# A helical minibinder for a Calanoida fatty-acid binding protein

The surface that the binder covers is a largely hydrophobic patch, where a helix bearing tryptophan, phenylalanine and leucine lies beside a loop bearing methionine and another phenylalanine. It belongs to a cytosolic fatty-acid binding protein domain-containing protein from Calanoida.

Target sequence: MDDMVGVWQLRSRDNNFSDFLQCRGVSWFLRTLLTSSQPDMEYKLAADRGTFTKVTRSMFRTSEYTMPTEGEFCPLTTLSGVPEVGRITETSGGNVVLTMSYTDSGEDAATIIHRVEDGKLHVTLKCKDIVCRSVYDKKTDANG

Starting binder sequence: GEVLDFLQSLSPEQRERFLRLIRQGSRRAEAQAEREAAESAGSPEEARAIAARHQEEFSRQVLEAVRINEANR

Folding the sequences together gives this model.
Amino acid sequence: MDDMVGVWQLRSRDNNFSDFLQCRGVSWFLRTLLTSSQPDMEYKLAADRGTFTKVTRSMFRTSEYTMPTEGEFCPLTTLSGVPEVGRITETSGGNVVLTMSYTDSGEDAATIIHRVEDGKLHVTLKCKDIVCRSVYDKKTDANG
Amino acid sequence: GEVLDFLQSLSPEQRERFLRLIRQGSRRAEAQAEREAAESAGSPEEARAIAARHQEEFSRQVLEAVRINEANR
Repeated sequence: MDDMVGVWQLRSRDNNFSDFLQCRGVSWFLRTLLTSSQPDMEYKLAADRGTFTKVTRSMFRTSEYTMPTEGEFCPLTTLSGVPEVGRITETSGGNVVLTMSYTDSGEDAATIIHRVEDGKLHVTLKCKDIVCRSVYDKKTDANG
Repeated sequence: GEVLDFLQSLSPEQRERFLRLIRQGSRRAEAQAEREAAESAGSPEEARAIAARHQEEFSRQVLEAVRINEANR
């Protein structure tokens, strides 16, 4: 988790991101809006290490999303528009994995895998058979 | 309402880009309605009802985008 902390700029993303969003139940308009943007992402870890915060800075909005580092959570809003339950885990290999399941059915909604390697953040988005990979560069602050 | 408040919160450049996406979506909704009406409408009244339904569906999508779910990427 510590190596994810900082500001990241999108370098590349697989061309099936819209397919991932469609699998997640995202409407055409929102898919078009999200696929046309290249957000900066910032990750923050609380001093007590109890919460992990993702800040997404898009063309239209800055949003924050705070998650407990242990246990389950229910986000107020979800990408699918229906209730989901999430859980964040850190593997022994250093991957940070967010799993989302539908509250009503218990079915898997998505898996998001984060790995930091050589100053790059690799993000893998999974929904059913769809796998969408992105790479982010660490944003260098001119103030340093 | 909620959409208008969101648009007023944007810079002029951001607002124009968002409005372009809205216009694109509205044209898409019109085209979908025309295709469906050509396939299944038996009267001008039915065609108008199909068009209204597609515009309502599109309006809900715009409201959803204004409310944007925090995306896990």

Every structure and outcome described here reflects how a computational model sees the interface, and none is a laboratory measurement.

At the start, F18, L21 and I22 of the binder's second helix and F58, Q61, V62 and A65 of its third gather around target F29. The second helix also reaches target W28 and the loop residues M59 and F60. Each step mutates the best design so far and is judged against it.

## The target's tryptophan and the binder's tail

Step 1 makes R28W in the second helix, where the arginine lies against target W28. In this model, the mutation appears to leave the binder far worse at binding, and it is dropped. The variant cannot be placed reliably on the target. Two tryptophans can stack in principle, but the bulky indole may not fit here.

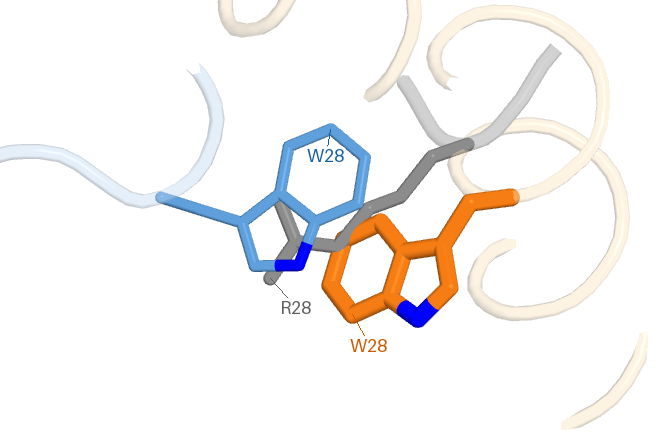
Binder mutation R28W beside target W28, with the old side chain in gray, the new one in orange and the target in blue. Each close-up shows one of several predicted models, with close polar atoms joined by dashes; only those that persist from model to model count as bonds in the text.

Step 2 makes R73Q at the binder's C-terminus, where the arginine only grazes target K54, I112 and L125. With this mutation present, the binder's hold is predicted to tighten, and R73Q is carried forward. The glutamine rests against target L79, while binder E70 gains contact with target L34 and a hydrogen bond to S58. A shorter, neutral side chain may let the tail settle more closely.

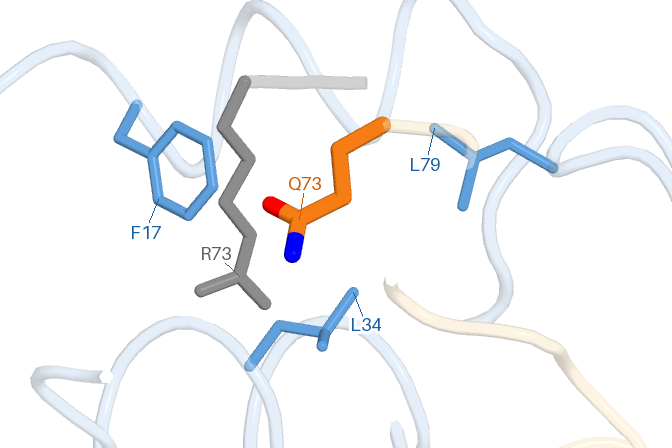
R73Q with target F17, L34 and L79, the old binder superimposed on the new pose.

## Around the target's two phenylalanines

Step 3 makes Q61E in the third helix. The glutamine touches target S27 and F29 and hydrogen bonds to the F29 backbone. Once glutamate is introduced, the modelled interaction persists about unaltered, and the mutation is not kept. Glutamate makes the same contacts, probably because it offers an acceptor oxygen at the same reach, although binder E64 loses touch with target L30.

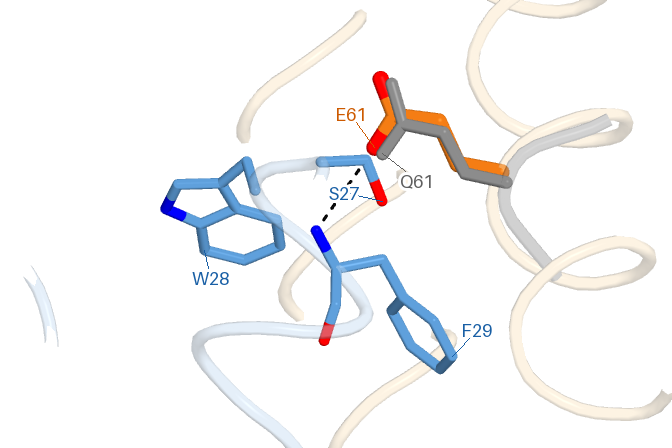
Q61E with target S27, W28 and F29.

Step 4 makes L10F in the loop before the second helix, where the leucine meets target F60. The variant is predicted to bind more weakly than the best design so far, so leucine stays. The new ring still reaches F60, but binder V66 loses its backbone hydrogen bond to target R61, and binder E70 loses target L34 and S58. The added bulk may nudge the third helix away.

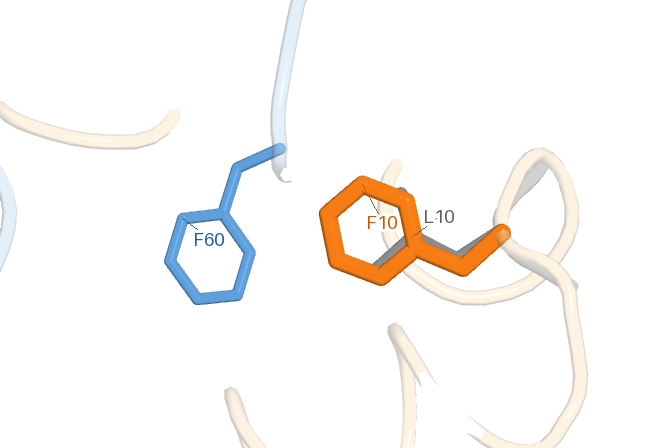
L10F with target F60.

Step 5 makes F58Y, adding a hydroxyl to a third-helix ring that contacts target F29. Computationally, this binder compares very unfavorably with the best design so far and is set aside. The tyrosine still meets F29, yet binder E70 loses target L34 and S58, and binder N72 loses a hydrogen bond to the backbone of target T77. The hydroxyl may be hard to accommodate in a nonpolar cluster.

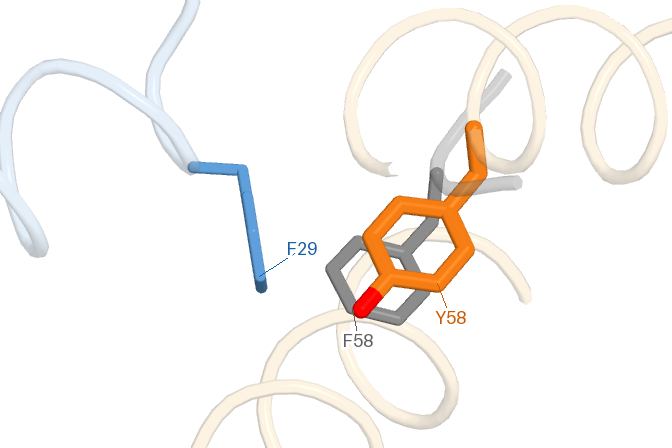
F58Y with target F29.

Step 6 combines R28Q and V62A, replacing the arginine against target W28 and a third-helix valine against target F29. In the model, the pair appears to leave the binder much worse at binding, and neither is kept. No dependable arrangement of the complex emerges. Both mutations remove surface next to an aromatic ring, but their shares of the loss cannot be separated.

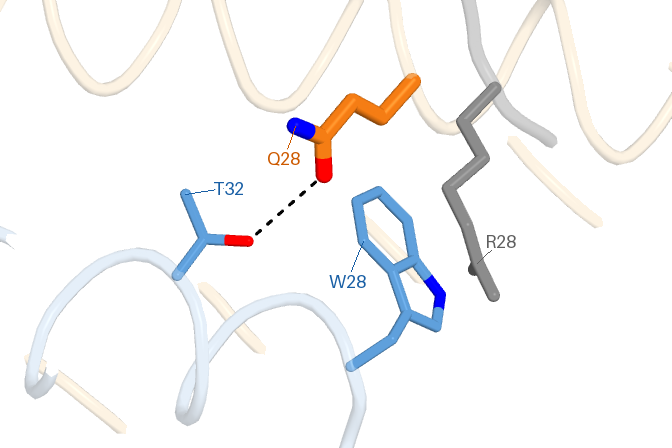
R28Q with target W28 and T32.

Step 7 makes L21S in the second helix, where the leucine spans target F29, L33 and F60. With serine present, the binder's hold is expected to loosen greatly, so leucine remains. The model finds no convincing placement for the variant. A small polar side chain presumably cannot fill the hydrophobic space between the target's helix and loop.

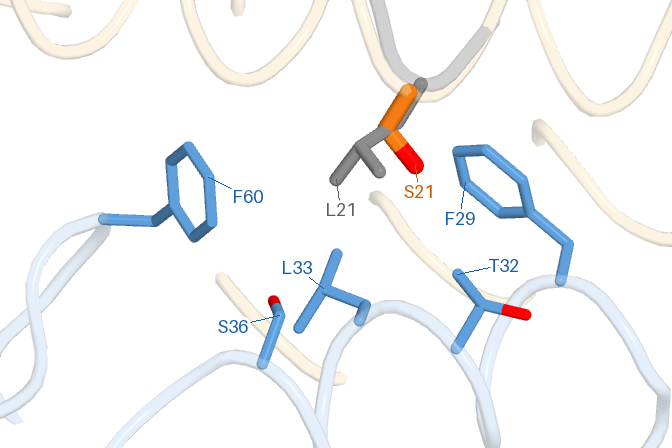
L21S with target F29, T32, L33, S36 and F60, the variant superimposed on the earlier design's pose.

## The end of the third helix

Step 8 makes N69M, replacing an asparagine whose backbone hydrogen bonds to target T77. Once methionine is introduced, the predicted interaction strengthens, and N69M joins R73Q in the best design so far. The binder shifts, bringing the methionine against target L33 and R61, and binder Q14 against target F60. In exchange, binder Q61 no longer packs against target F29, binder E64 leaves target L30, and binder V66 loses its hydrogen bond to target R61. The flexible, nonpolar methionine plausibly suits both the leucine and the arginine's aliphatic stem.

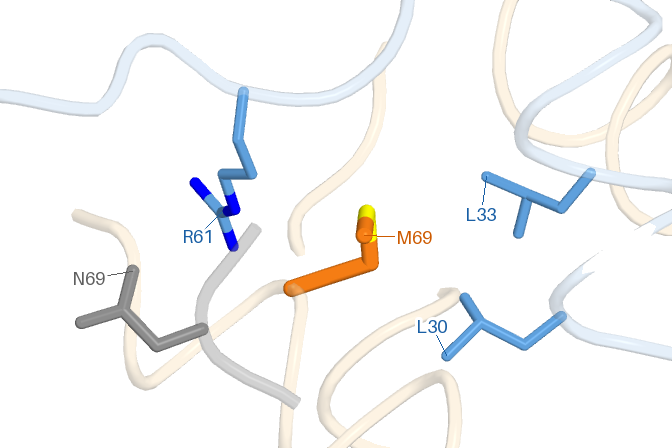
N69M with target L30, L33 and R61, the old binder superimposed on the new pose.

## Along the target's helix

Step 9 pairs R17N with F18K in the second helix. The arginine lies along target M59, and the phenylalanine touches target F29, L33 and F60. This variant is expected to show far weaker binding than the best design so far, and it is discarded. Its position on the target is uncertain. Burying a lysine among hydrophobic residues is a likely cost, though shortening residue 17 may also matter.

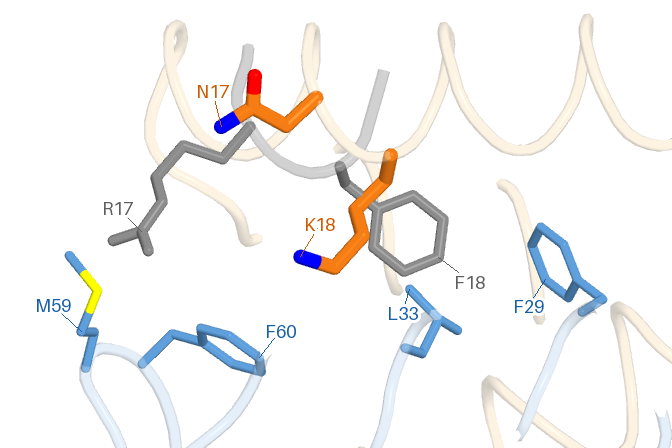
F18K and R17N with target F29, L33, M59 and F60.

Step 10 makes R28K, exchanging the arginine against target W28 for another positive residue. Computationally, the lysine variant binds much less favorably, and arginine stays. Lysine still touches W28, and binder E70 gains packing and a salt bridge with target R61, but binder Q24 loses contact with W28. Charge alone seems insufficient, so the flat face of arginine's guanidinium group may be what suits the indole.

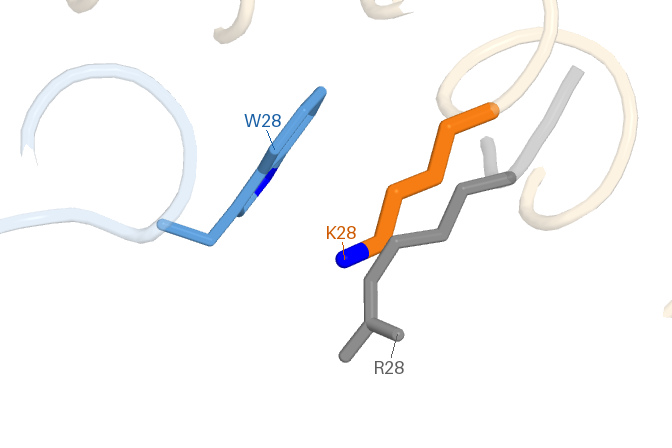
R28K with target W28.

Step 11 makes V62R at the valine that adjoins target F29. In this model, the mutation appears to make binding far worse, and it is rejected. The complex has no reliable predicted arrangement, probably because a long, charged side chain fits poorly where a compact nonpolar one meets the ring.

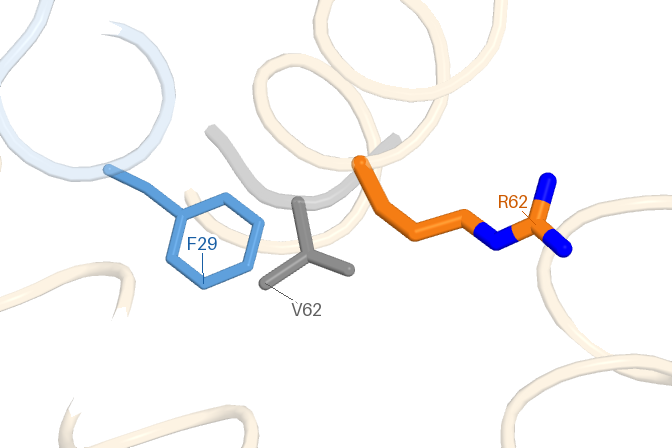
V62R with target F29, the variant superimposed on the earlier design's pose.

Step 12 combines G25E and Q61M. The second-helix glycine scarcely reaches target W28, while the glutamine touches target S27 and hydrogen bonds to the F29 backbone. With both mutations present, the binder's hold is predicted to loosen sharply, and both are dropped. The model cannot settle on a placement. Methionine lacks the glutamine's polar amide, and glutamate may crowd W28, so either could be responsible.

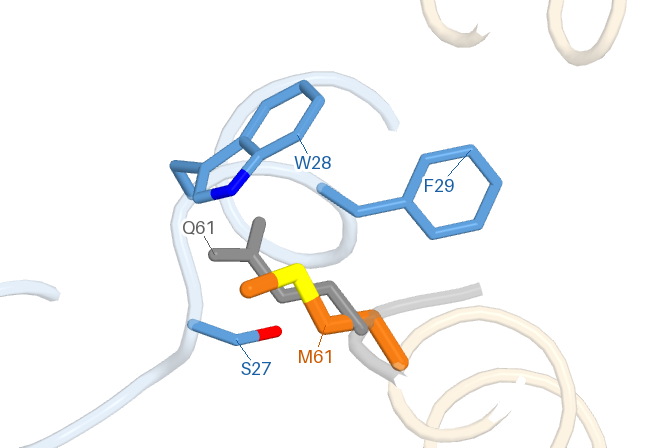
Q61M with target S27, W28 and F29.

Step 13 makes I68P in the third helix, where the isoleucine contacts target L30. Once proline is introduced, the computed interaction weakens greatly, so isoleucine is retained. The binder shifts, and the proline only brushes target R61 and T77. Binder M69 trades target L33 for L30 and binder Q14 loses target F60, while binder Q61 and E64 regain target F29 and L30, respectively. Proline lacks a backbone amide hydrogen and probably distorts the helix.

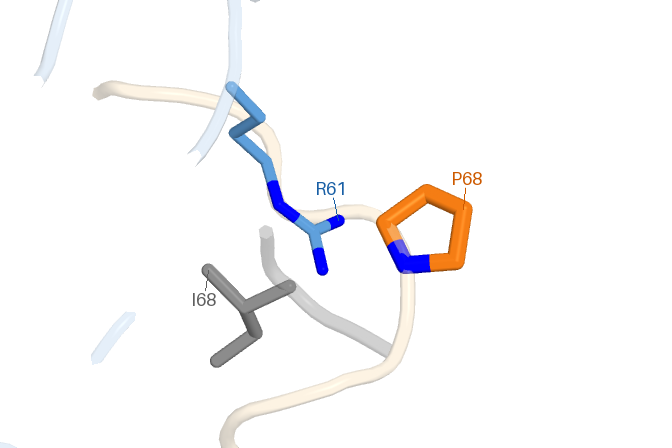
I68P with target R61, the old binder superimposed on the new pose.

## Where the binder meets the target's backbone

Step 14 combines Q14R and E70R. The second-helix glutamine hydrogen bonds to the backbone of target M59 and touches F60, whereas the third-helix glutamate now has no consistent partner. The variant is predicted to bind more strongly than the best design so far, and both mutations are carried forward. Binder R14 keeps the hydrogen bond and lies along M59, binder R70 makes no lasting contact, and binder I68 loses target L30. The longer side chain beside M59 may help, as may the added positive charge, but neither mutation is tested alone.

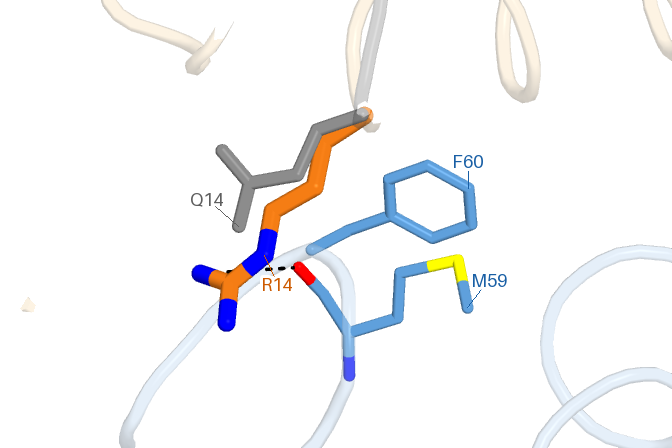
Q14R with target M59 and F60.

Step 15 makes Q61R at the glutamine that touches target S27 and bonds to the F29 backbone. Computationally, this binder compares very poorly with the best design so far, and glutamine stays. No trustworthy placement results. Since glutamate is tolerated here, the site probably calls for a modestly sized hydrogen bond acceptor, and arginine is a long donor.

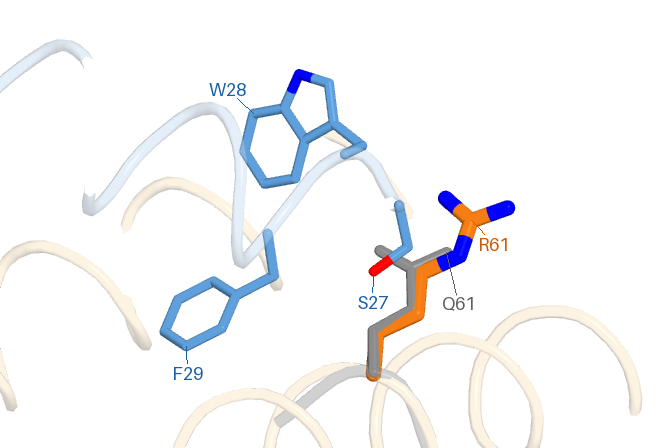
Q61R with target S27, W28 and F29, the variant superimposed on the earlier design's pose.

Step 16 pairs R14L with F18I. The arginine contacts target M59 and bonds to its backbone, and the phenylalanine bridges target F29, L33 and F60. In the model, the pair appears to leave the binder worse at binding, and it is not kept. Binder L14 touches M59 without the hydrogen bond, and binder I18 reaches L33 and F60 but misses F29. Binder L21 exchanges target F60 for W28, T32 and L33, while hydrogen bonds from binder E64 to target S27 and from the binder's I68 backbone to target R61 disappear. Either the missing polar group or the missing ring could underlie the decline.

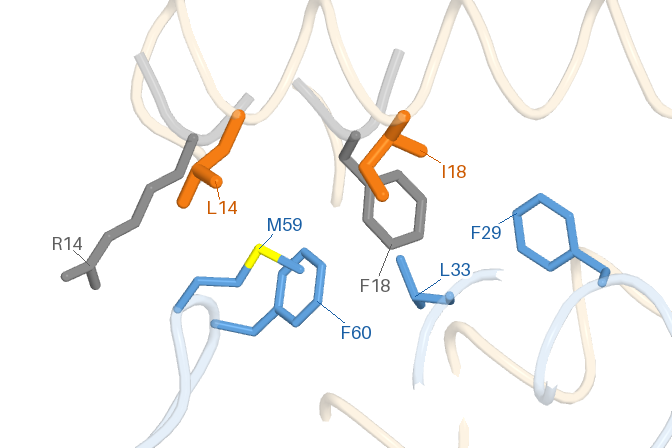
F18I and R14L with target F29, L33, M59 and F60.

## The second helix against the target's aromatic rings

Step 17 combines I22L and R28H, at residues that touch target F29 and W28, respectively. With both present, the binder's predicted hold stays about the same, and the pair is not adopted. Each new side chain keeps its predecessor's partner, while binder L21 moves from target F29 to L33. Both mutations may be harmless, or their effects may cancel.

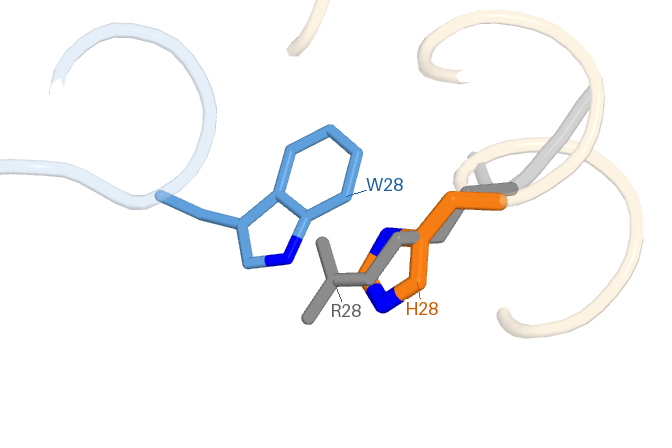
R28H with target W28.

Step 18 makes I22L alone, at the isoleucine against target F29. Once it is introduced, the modelled interaction remains essentially as strong, and isoleucine stays. The leucine still meets F29. Binder L21 trades that ring for target L33 and S36, and binder I68 gains target L30 but loses its backbone hydrogen bond to target R61. Position 22 seems to accept either branching of a similar hydrophobic volume.

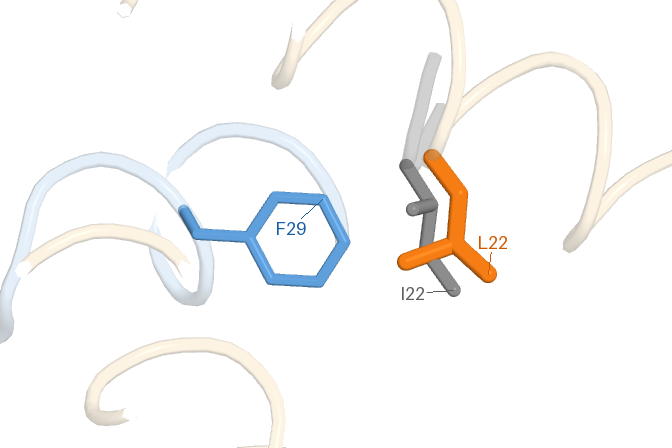
I22L with target F29.

Step 19 makes R28H alone, at the arginine against target W28. Computationally, the variant binds comparably to the best design so far, which remains unchanged. Histidine keeps the W28 contact, and binder L21 again moves from target F29 to L33. Histidine and arginine both offer a flat group of moderate size, which may explain why they serve where lysine and the larger tryptophan do not.

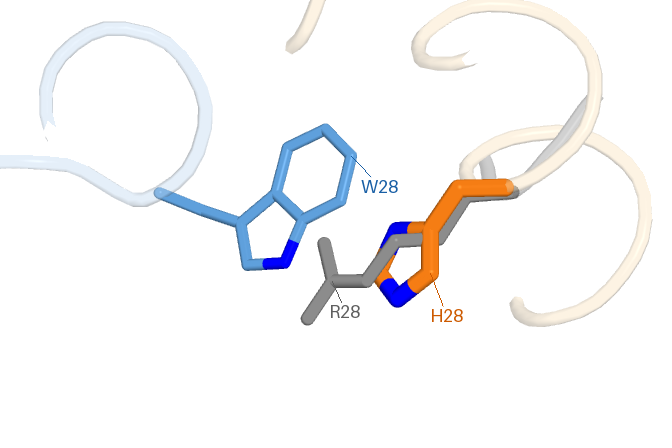
R28H as a single mutation, with target W28.

## The interface as a whole

The best design overall carries Q14R, N69M, E70R and R73Q, and it is predicted to bind far better than the starting design.

Final binder sequence: GEVLDFLQSLSPERRERFLRLIRQGSRRAEAQAEREAAESAGSPEEARAIAARHQEEFSRQVLEAVRIMRANQ

Its interface is modelled with confidence. At the C-terminal end, binder M69 now rests on target R61, binder N72 touches target S63, and binder Q73 hydrogen bonds to the backbone of target F60.

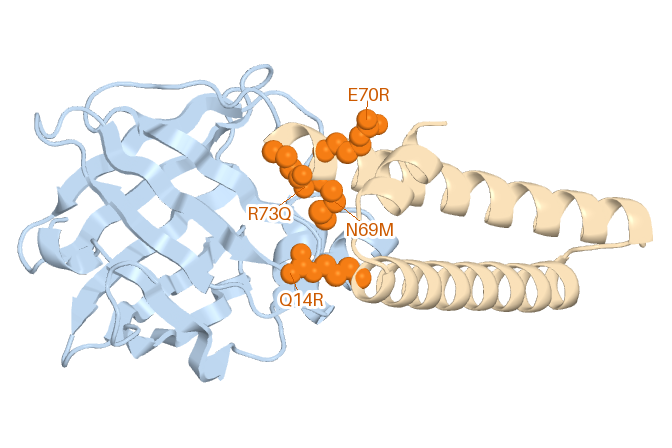
The whole final complex, with the target in pale blue, the binder in pale orange and the side chains that differ from the start as orange spheres.

The predictions favor a binder that encloses target F29 and the neighboring L33 and F60 in closely fitting nonpolar side chains. This means phenylalanine at binder positions 18 and 58, leucine at 10 and 21, valine at 62, and isoleucine or leucine at 22. Around that core, they favor arginine or histidine at binder position 28 against the target's tryptophan, and glutamine or glutamate at 61 for the hydrogen bond to the target's backbone. They also favor methionine at 69, glutamine at 73, and arginines at 14 and 70 taken together.

The predictions disfavor charge or added polarity in the core, a ring at binder position 10, lysine or tryptophan at 28, arginine at 61, and proline at 68 in the third helix.